Substitutions in a minibinder against PduA

The target is the bacterial microcompartment shell protein PduA.

Target sequence: MQQEALGMVETKGLTAAIEAADAMVKSANVMLVGYEKIGSGLVTVIVRGDVGAVKAATDAGAAAARNVGEVKAVHVIPRPHTDVEKILPKGISQ

Starting binder sequence: SAKERERNEDEMLEMLNELTAFVRYFFRKSIPAQKFMFKVIIAKFSDISRANGGELTPKQIKEFKAEMMRYMKDNPAEIIAKGEADAAARAQ

Backbone model:
Amino acid sequence: MQQEALGMVETKGLTAAIEAADAMVKSANVMLVGYEKIGSGLVTVIVRGDVGAVKAATDAGAAAARNVGEVKAVHVIPRPHTDVEKILPKGISQ
Amino acid sequence: SAKERERNEDEMLEMLNELTAFVRYFFRKSIPAQKFMFKVIIAKFSDISRANGGELTPKQIKEFKAEMMRYMKDNPAEIIAKGEADAAARAQ
């Protein structure tokens, strides 16, 4: 199994998360992993790819999301541990 | 209400994750097709959500999911071809 970088953009609400996801998949060579709700009202968009693509995607996604809402966090995990695969949203390839 | 809105948001997220999983499985032999379908689903969901004030009803959620699934099942060769065309355009 290839262990690619993970990129995450956490927004307040789904609307901003969708704007982030749109920009991420359009602007860089990344794969959408899915969406995770963390706490009340926080939505995280998760993508995978090489670290450069993931960083470009999260930068573009956060910028797009800020135009319509609040971005709470941006995370890039360049070499995630294999155990991280088990906690990602439904639909992740192992 | 706030509770109803949060419940609808949870349902929309579950549907989007289910579609994401289906795309990965159904187009498992074509990464370009997967990327094309992620873009299609996100764009169409954004359009419908915007037209409905940022939320979909449970019926709309089910209909959107069914529409995306039907599109993929009815047009797999076209989707693969469009995905590969997008990938080729990025390489230039």
């Amino acid at each position: 199994m290839q262990q690619e970088a993970l990129g995450m953009v956490e927004t307040k609400g789904l609307t901003a998360a969708i704007e982030a996801a749109d920009a991420m998949v359009k602007s860089a060579n990344v794969m959408l992993v899915g969406y995770e709700k963390i706490g009340s009202g926080l939505v995280t968009v998760i993508v995978r790819g090489d670290v450069g693509a993931v960083k470009a995607a999260t930068d573009a996604g956060a910028a797009a999301a800020r135009n319509v809402g609040e971005v709470k966090a941006v995370h890039v995990i360049p070499r995630p541990h294999t155990d991280v695969e088990k906690i990602l949203p439904k639909g992740i390839s192992q | 209400s706030a509770k109803e809105r949060e419940r609808n948001e949870d349902e929309m997220l579950e549907m989007l994750n289910e579609l994401t999983a289906f795309v990965r499985y159904f187009f498992r032999k074509s990464i370009p097709a997967q990327k094309f379908m992620f873009k299609v689903i996100i764009a169409k969901f954004s359009d419908i959500s915007r037209a409905n004030g940022g939320e979909l009803t449970p019926k709309q959620i089910k209909e959107f999911k069914a529409e995306m699934m039907r599109y993929m099942k009815d047009n797999p060769a076209e989707i693969i071809a469009k995905g590969e065309a997008d990938a080729a355009a990025r390489a230039q």

Nothing here is measured in the laboratory: every structure and every effect on binding is a computed prediction.

1. Is the binder substitution L13I beneficial, detrimental or neutral? Prediction: Strongly beneficial. In helix 1, both leucine and isoleucine nestle among target L14, Y35, K37 and V43, so the contacts alone do not explain the gain. Isoleucine branches closer to the backbone and may fit this largely nonpolar patch better. The mutant becomes the current lead.

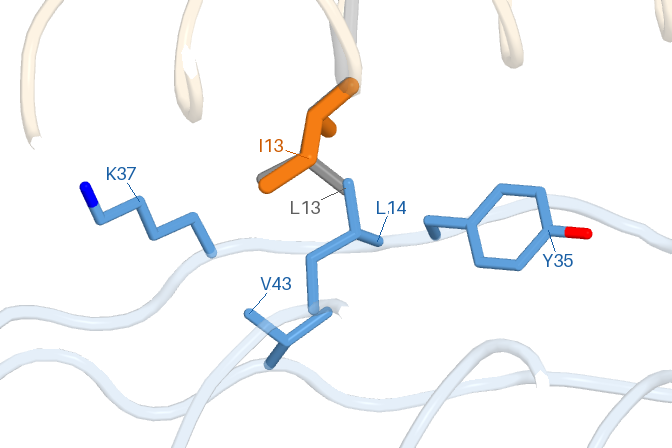
L13I beside target L14, Y35, K37 and V43, with the old side chain gray, the new one orange and target residues blue. In every panel, a dashed line is a polar contact in that particular model; a bond that most other predictions lack is treated as absent in the text.

2. In which direction does G54Q push binding? Prediction: Downward. The binder's loop glycine only grazes target T15, whereas glutamine rests against it and forms a hydrogen bond. Glycine allows backbone shapes that other residues find costly, so strain in the loop may outweigh the added contact. The current lead keeps G54.

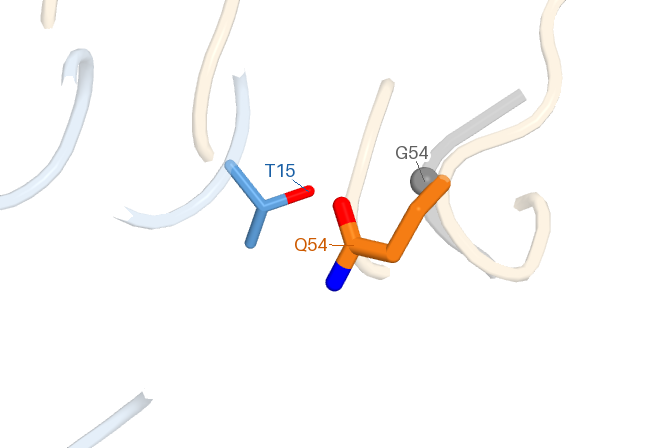
G54Q beside target T15.

3. Is the S46R mutant a weaker or stronger partner for the target? Prediction: Stronger, it appears. Serine in helix 2 hydrogen-bonds to target E19. Arginine lies along target I18, E19 and D22 and forms a salt bridge with D22, though it also approaches the target's positive K26. These contacts may help, but the gain could come from removing serine as much as from adding arginine. S46R joins L13I in the current lead.

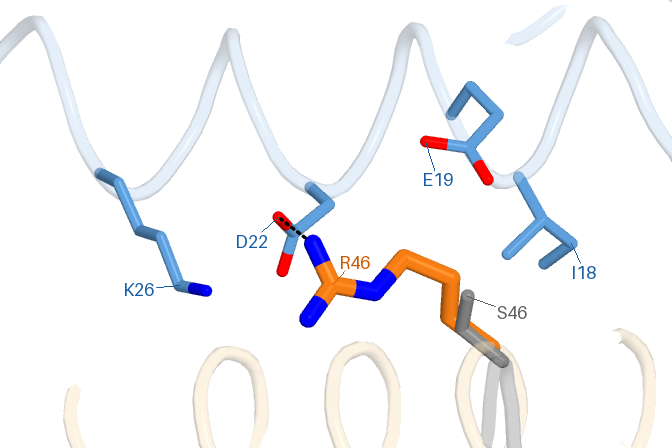
S46R with target I18, E19, D22 and K26.

4. Does K35R make a better binder than the current lead? Prediction: No, they are on par. Lysine in helix 2 hydrogen-bonds to target N29 and leans on M31. Arginine does the same and adds hydrogen bonds to the target backbone at A28 and V30. Elsewhere, binder A21 and K39 reach target I92 and K26 respectively, while binder R90 leaves target N29. The extra bonds bring no evident advantage, and K35 stays.

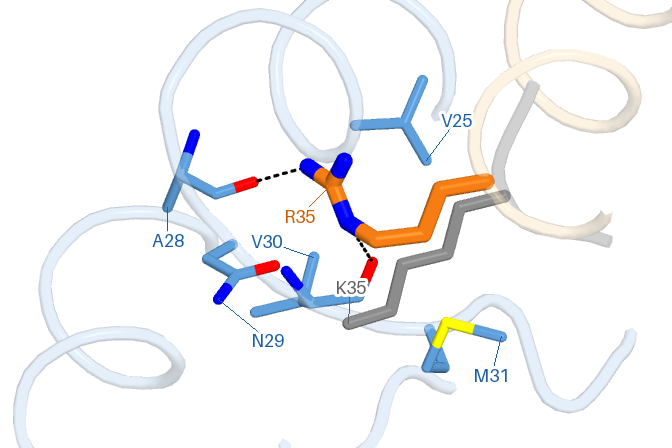
K35R with target V25, A28, N29, V30 and M31.

5. Suppose D10E is swapped in. Would that be an upgrade for binding? Prediction: No, more of a wash. Aspartate in helix 1 touches target K37 and forms a salt bridge with it. The longer glutamate stays in contact but loses the bridge, which suggests that this charge pair contributes little. The substitution is not kept.

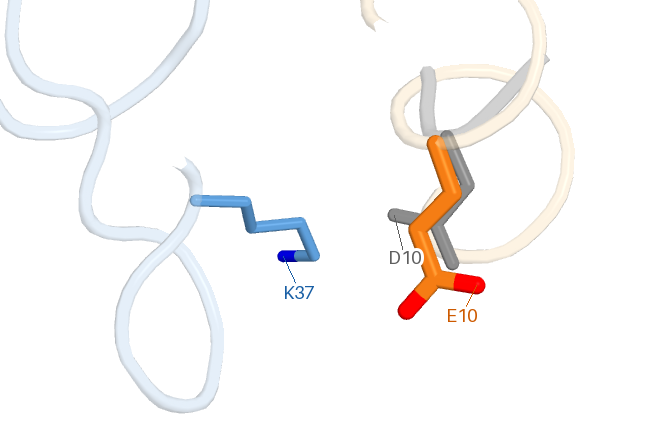
D10E beside target K37.

6. Which label fits E9H+R46H+R50K: beneficial, detrimental or neutral? Prediction: Severely detrimental. In helix 1, binder E9 touches target L14, hydrogen-bonds to its backbone and pairs with target K37; histidine makes no lasting contact. In helix 2, H46 still touches target I18 and hydrogen-bonds to E19, but lacks arginine's bridge to D22. R50K gives up a salt bridge with target E19, while binder K39 gains contact with target K26. Losing several charge pairs together may be the cost, though no single substitution can be blamed. The current lead stands.

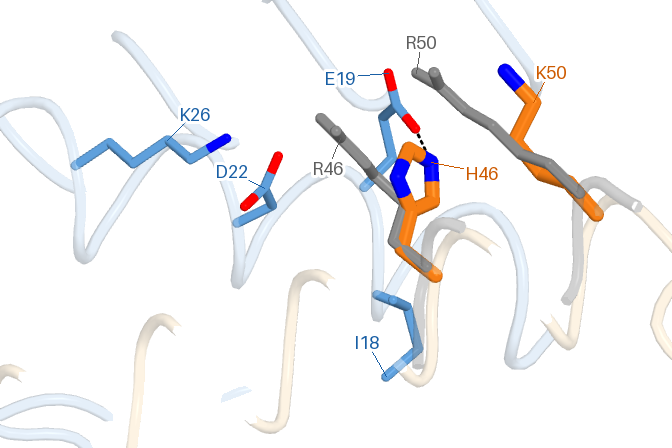
R46H and R50K with target I18, E19, D22 and K26.

7. Which way does F38E move binding? Prediction: Nowhere; it stays about level. Phenylalanine in helix 2 covers target M31 and L32, while glutamate reaches only L32. Binder N17 and T20 stop resting against target Y35 and L32 respectively, and binder R90 gains a hydrogen bond to the backbone of target V25. The aromatic ring seems dispensable, but F38E is not carried forward.

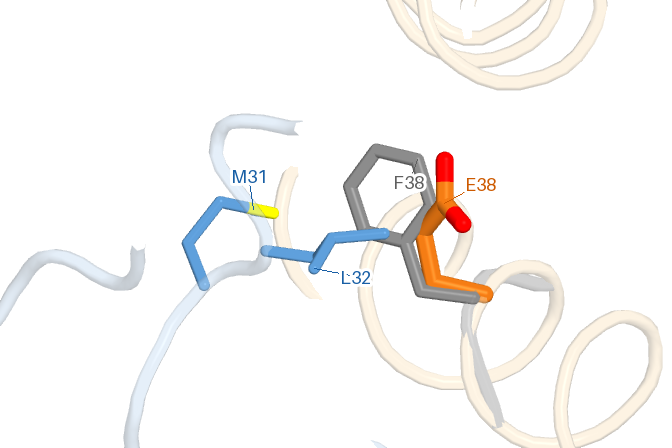
F38E beside target M31 and L32.

8. Does D10N make the binder a weaker or stronger partner? Prediction: Apparently neither. Asparagine is about the size of aspartate but uncharged, and a hydrogen bond replaces the salt bridge to target K37. Together with D10E, this implies that binder position 10 can do without the bridge. The current lead retains D10.

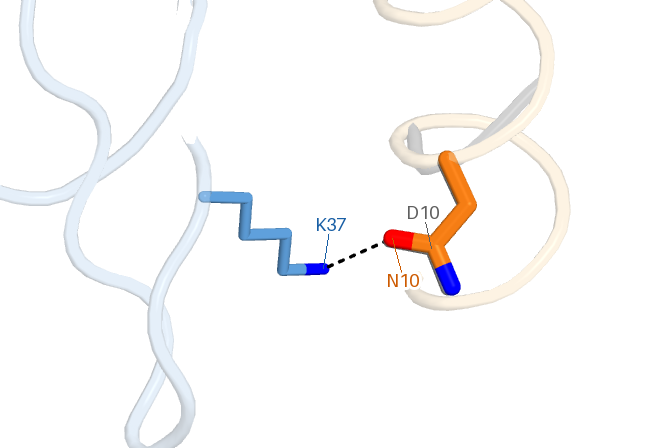
D10N beside target K37.

9. Is the P76H mutant a better binder than the current lead? Prediction: No, the two are comparable. Binder position 76 lies in helix 4, where neither proline nor histidine has a lasting contact with the target. That separation probably explains why such different residues fare alike. P76H is set aside.

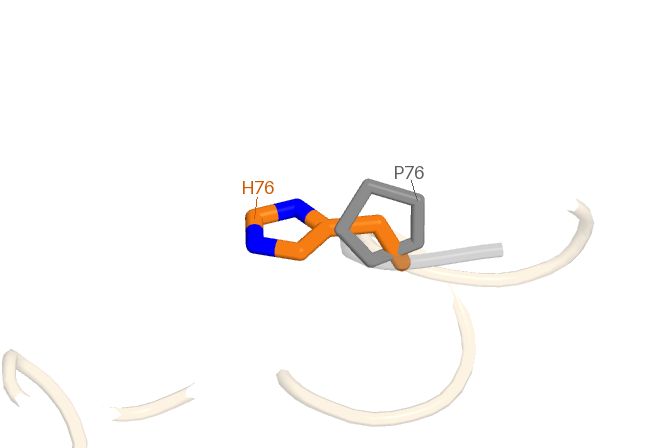
P76H, with no target residue near enough to be drawn.

10. Suppose the binder carries D86E. Is that an upgrade? Prediction: No, it makes little difference. This helix 4 substitution lengthens the side chain and preserves its negative charge. Neither version engages the target consistently, so there is presumably little to gain or lose. The current lead is unchanged.

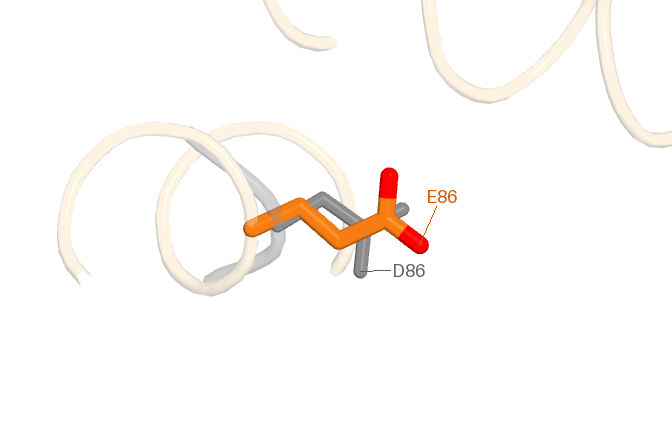
D86E, with no target residue close enough to show.

11. Would you call R46A beneficial, detrimental or neutral? Prediction: Neutral. Alanine only brushes target I18 and E19, giving up arginine's broad contact and its salt bridge with target D22. It also removes a positive charge near target K26, which may offset those losses. The earlier gain from S46R therefore cannot simply be credited to the bridge. R46 remains in the current lead.

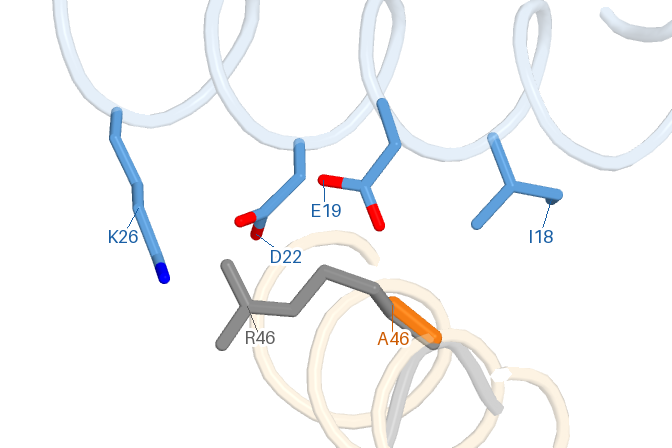
R46A with target I18, E19, D22 and K26.

12. In which direction does K35G+R46D+S49N shift binding? Prediction: Downward. All three substitutions lie in helix 2. Glycine loses lysine's hydrogen bond to target N29 and scarcely reaches M31, which binder I31 also leaves. Aspartate still touches target I18 but puts a negative charge beside E19 and D22. Asparagine hydrogen-bonds to target T15, which serine only skims, and binder E6 and R90 gain hydrogen bonds to target K37 and V25 respectively. Charge repulsion and a helix loosened by glycine are plausible causes that this mutant cannot separate. None of the three is kept.

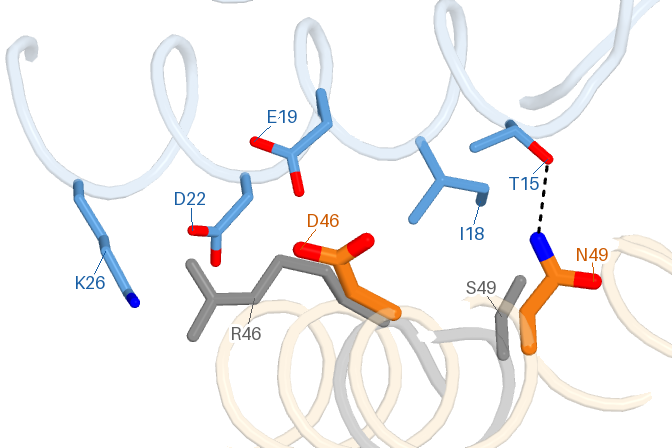
R46D and S49N with target T15, I18, E19, D22 and K26.

13. Is the Y25K+F38N+S49L mutant a weaker or stronger partner for PduA? Prediction: Stronger, it seems. Binder position 25, in helix 1, has no stable target contact before or after. In helix 2, N38 keeps contact with target L32 but not M31, and L49 settles against target T15, which serine hardly reaches. Binder R24 loses its hydrogen bond to the backbone of target L32. Leucine's larger nonpolar surface may suit threonine's methyl group, but no substitution is tested alone, so the credit belongs to the set. All three enter the current lead.

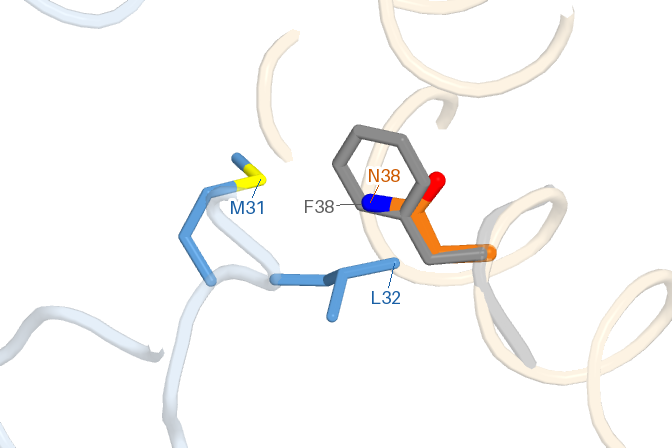
F38N beside target M31 and L32.

14. Does K39T+A43L+F45Y give a better binder than the current lead? Prediction: No, a much poorer one. Along helix 2, the shorter T39 loses most of lysine's contact with target V25. L43 only grazes target K26, where alanine grazes both D22 and K26. Y45 meets target L14 and I18 as phenylalanine does, but brings a hydroxyl to this nonpolar patch. Binder I13 gains contact with target Y35, while binder L49 and R90 part from target T15 and N29 respectively. A poorly accommodated hydroxyl and looser packing could both contribute. The mutant is dropped.

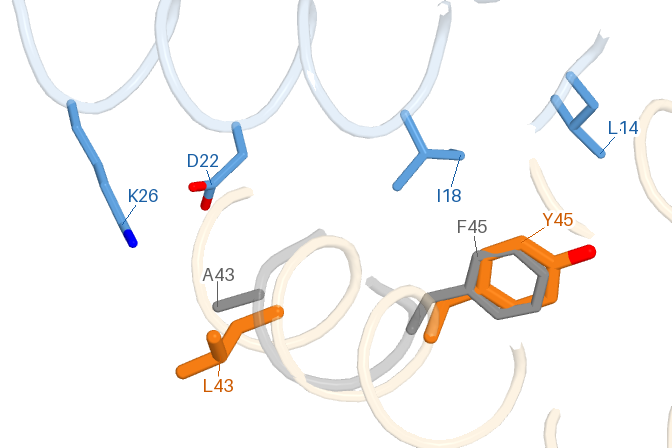
F45Y and A43L with target L14, I18, D22 and K26.

15. Is R24G+F45R+R90H best labelled beneficial, detrimental or neutral? Prediction: Highly detrimental. R24G removes faint contacts with target L32 and V33 and puts a flexible glycine in helix 1. F45R keeps contact with target I18 but loses L14, and R90H, in helix 4, lets go of target N29. Binder L16 also leaves target L14, and binder R46 leaves target I18 while gaining a bridge to E19. Binder I13 gains contact with target Y35. A charge on the nonpolar patch is a plausible culprit, though the other substitutions may share the blame. The current lead holds.

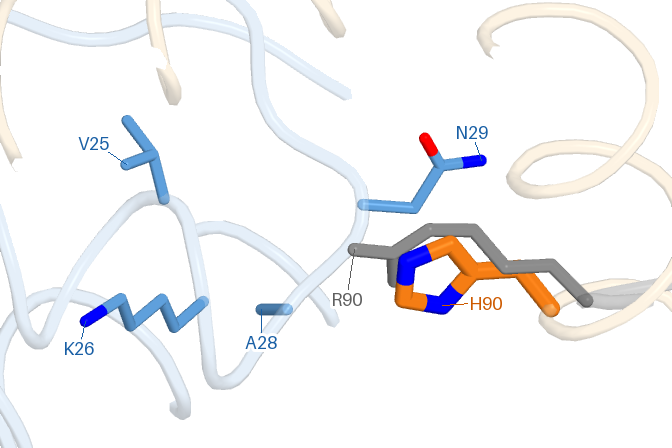
R90H with target V25, K26, A28 and N29.

16. Suppose E9K is introduced. Would binding get an upgrade? Prediction: No, it comes out about even. Lysine in helix 1 only skims target L14, losing glutamate's hydrogen bond to that residue's backbone and its salt bridge with target K37. Binder L16 and F45 also lose contact with target L14, as does binder L49 with target T15. The contacts do not explain why so much loss is tolerated, but the result suggests that losing E9's bonds is not enough to account for mutant 6. E9 stays.

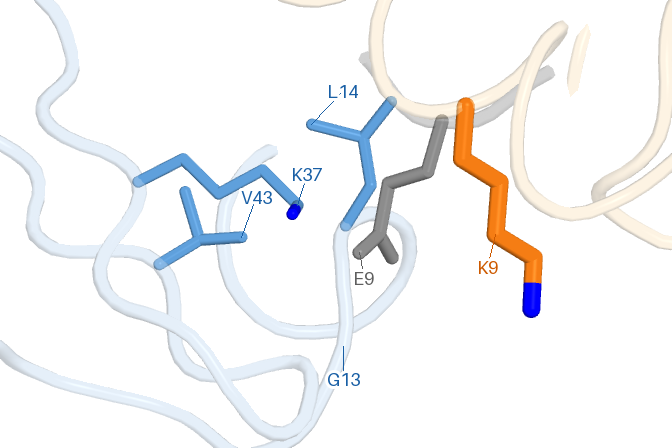
E9K with target G13, L14, K37 and V43.

The best design overall is mutant 13, which carries L13I+Y25K+F38N+S46R+S49L relative to the start. It is predicted to bind far better than the starting binder, and its interface is modelled with confidence.

Final binder sequence: SAKERERNEDEMIEMLNELTAFVRKFFRKSIPAQKFMNKVIIAKFRDILRANGGELTPKQIKEFKAEMMRYMKDNPAEIIAKGEADAAARAQ

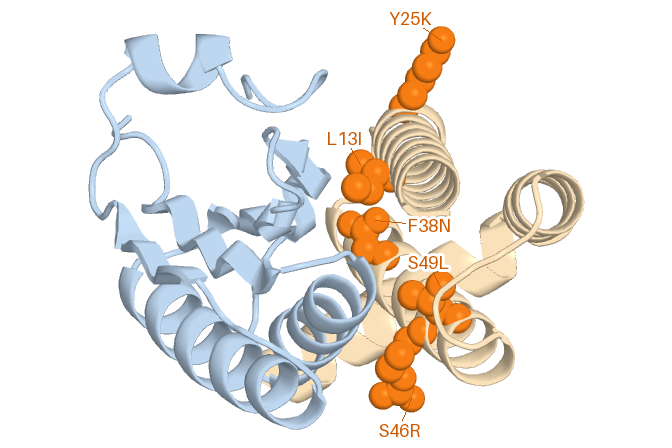
The whole final complex, with the target pale blue, the binder pale orange and the side chains that differ from the start as orange spheres.

The predictions favor a binder that covers PduA's nonpolar surface with well-fitting side chains from helices 1 and 2. The clearest preference is for isoleucine over leucine at binder position 13, against target L14, K37 and V43. Binder M12, L16 and F45 also surround target L14, F45 extends to target I18, and binder K39 and I42 cover target V25. Phenylalanine looks the safest choice at position 45, since both mutants with a more polar residue there fare far worse, although each carries other substitutions. Leucine at binder position 49, against target T15, is favored in combination with Y25K and F38N.

Near the target's acidic E19 and D22, the favored design has arginines at binder positions 46 and 50, though alanine does about as well at 46 and position 50 is never varied alone. Binder positions 9, 10, 35, 38, 76 and 86 tolerate the single substitutions tried, so an individual hydrogen bond or salt bridge is a poor guide to predicted binding. The predictions argue against replacing the binder's loop G54 with glutamine. More tentatively, because the evidence comes from combined substitutions, they discourage an acidic residue at position 46, glycine within the interface helices, and the loss of several salt bridges at once.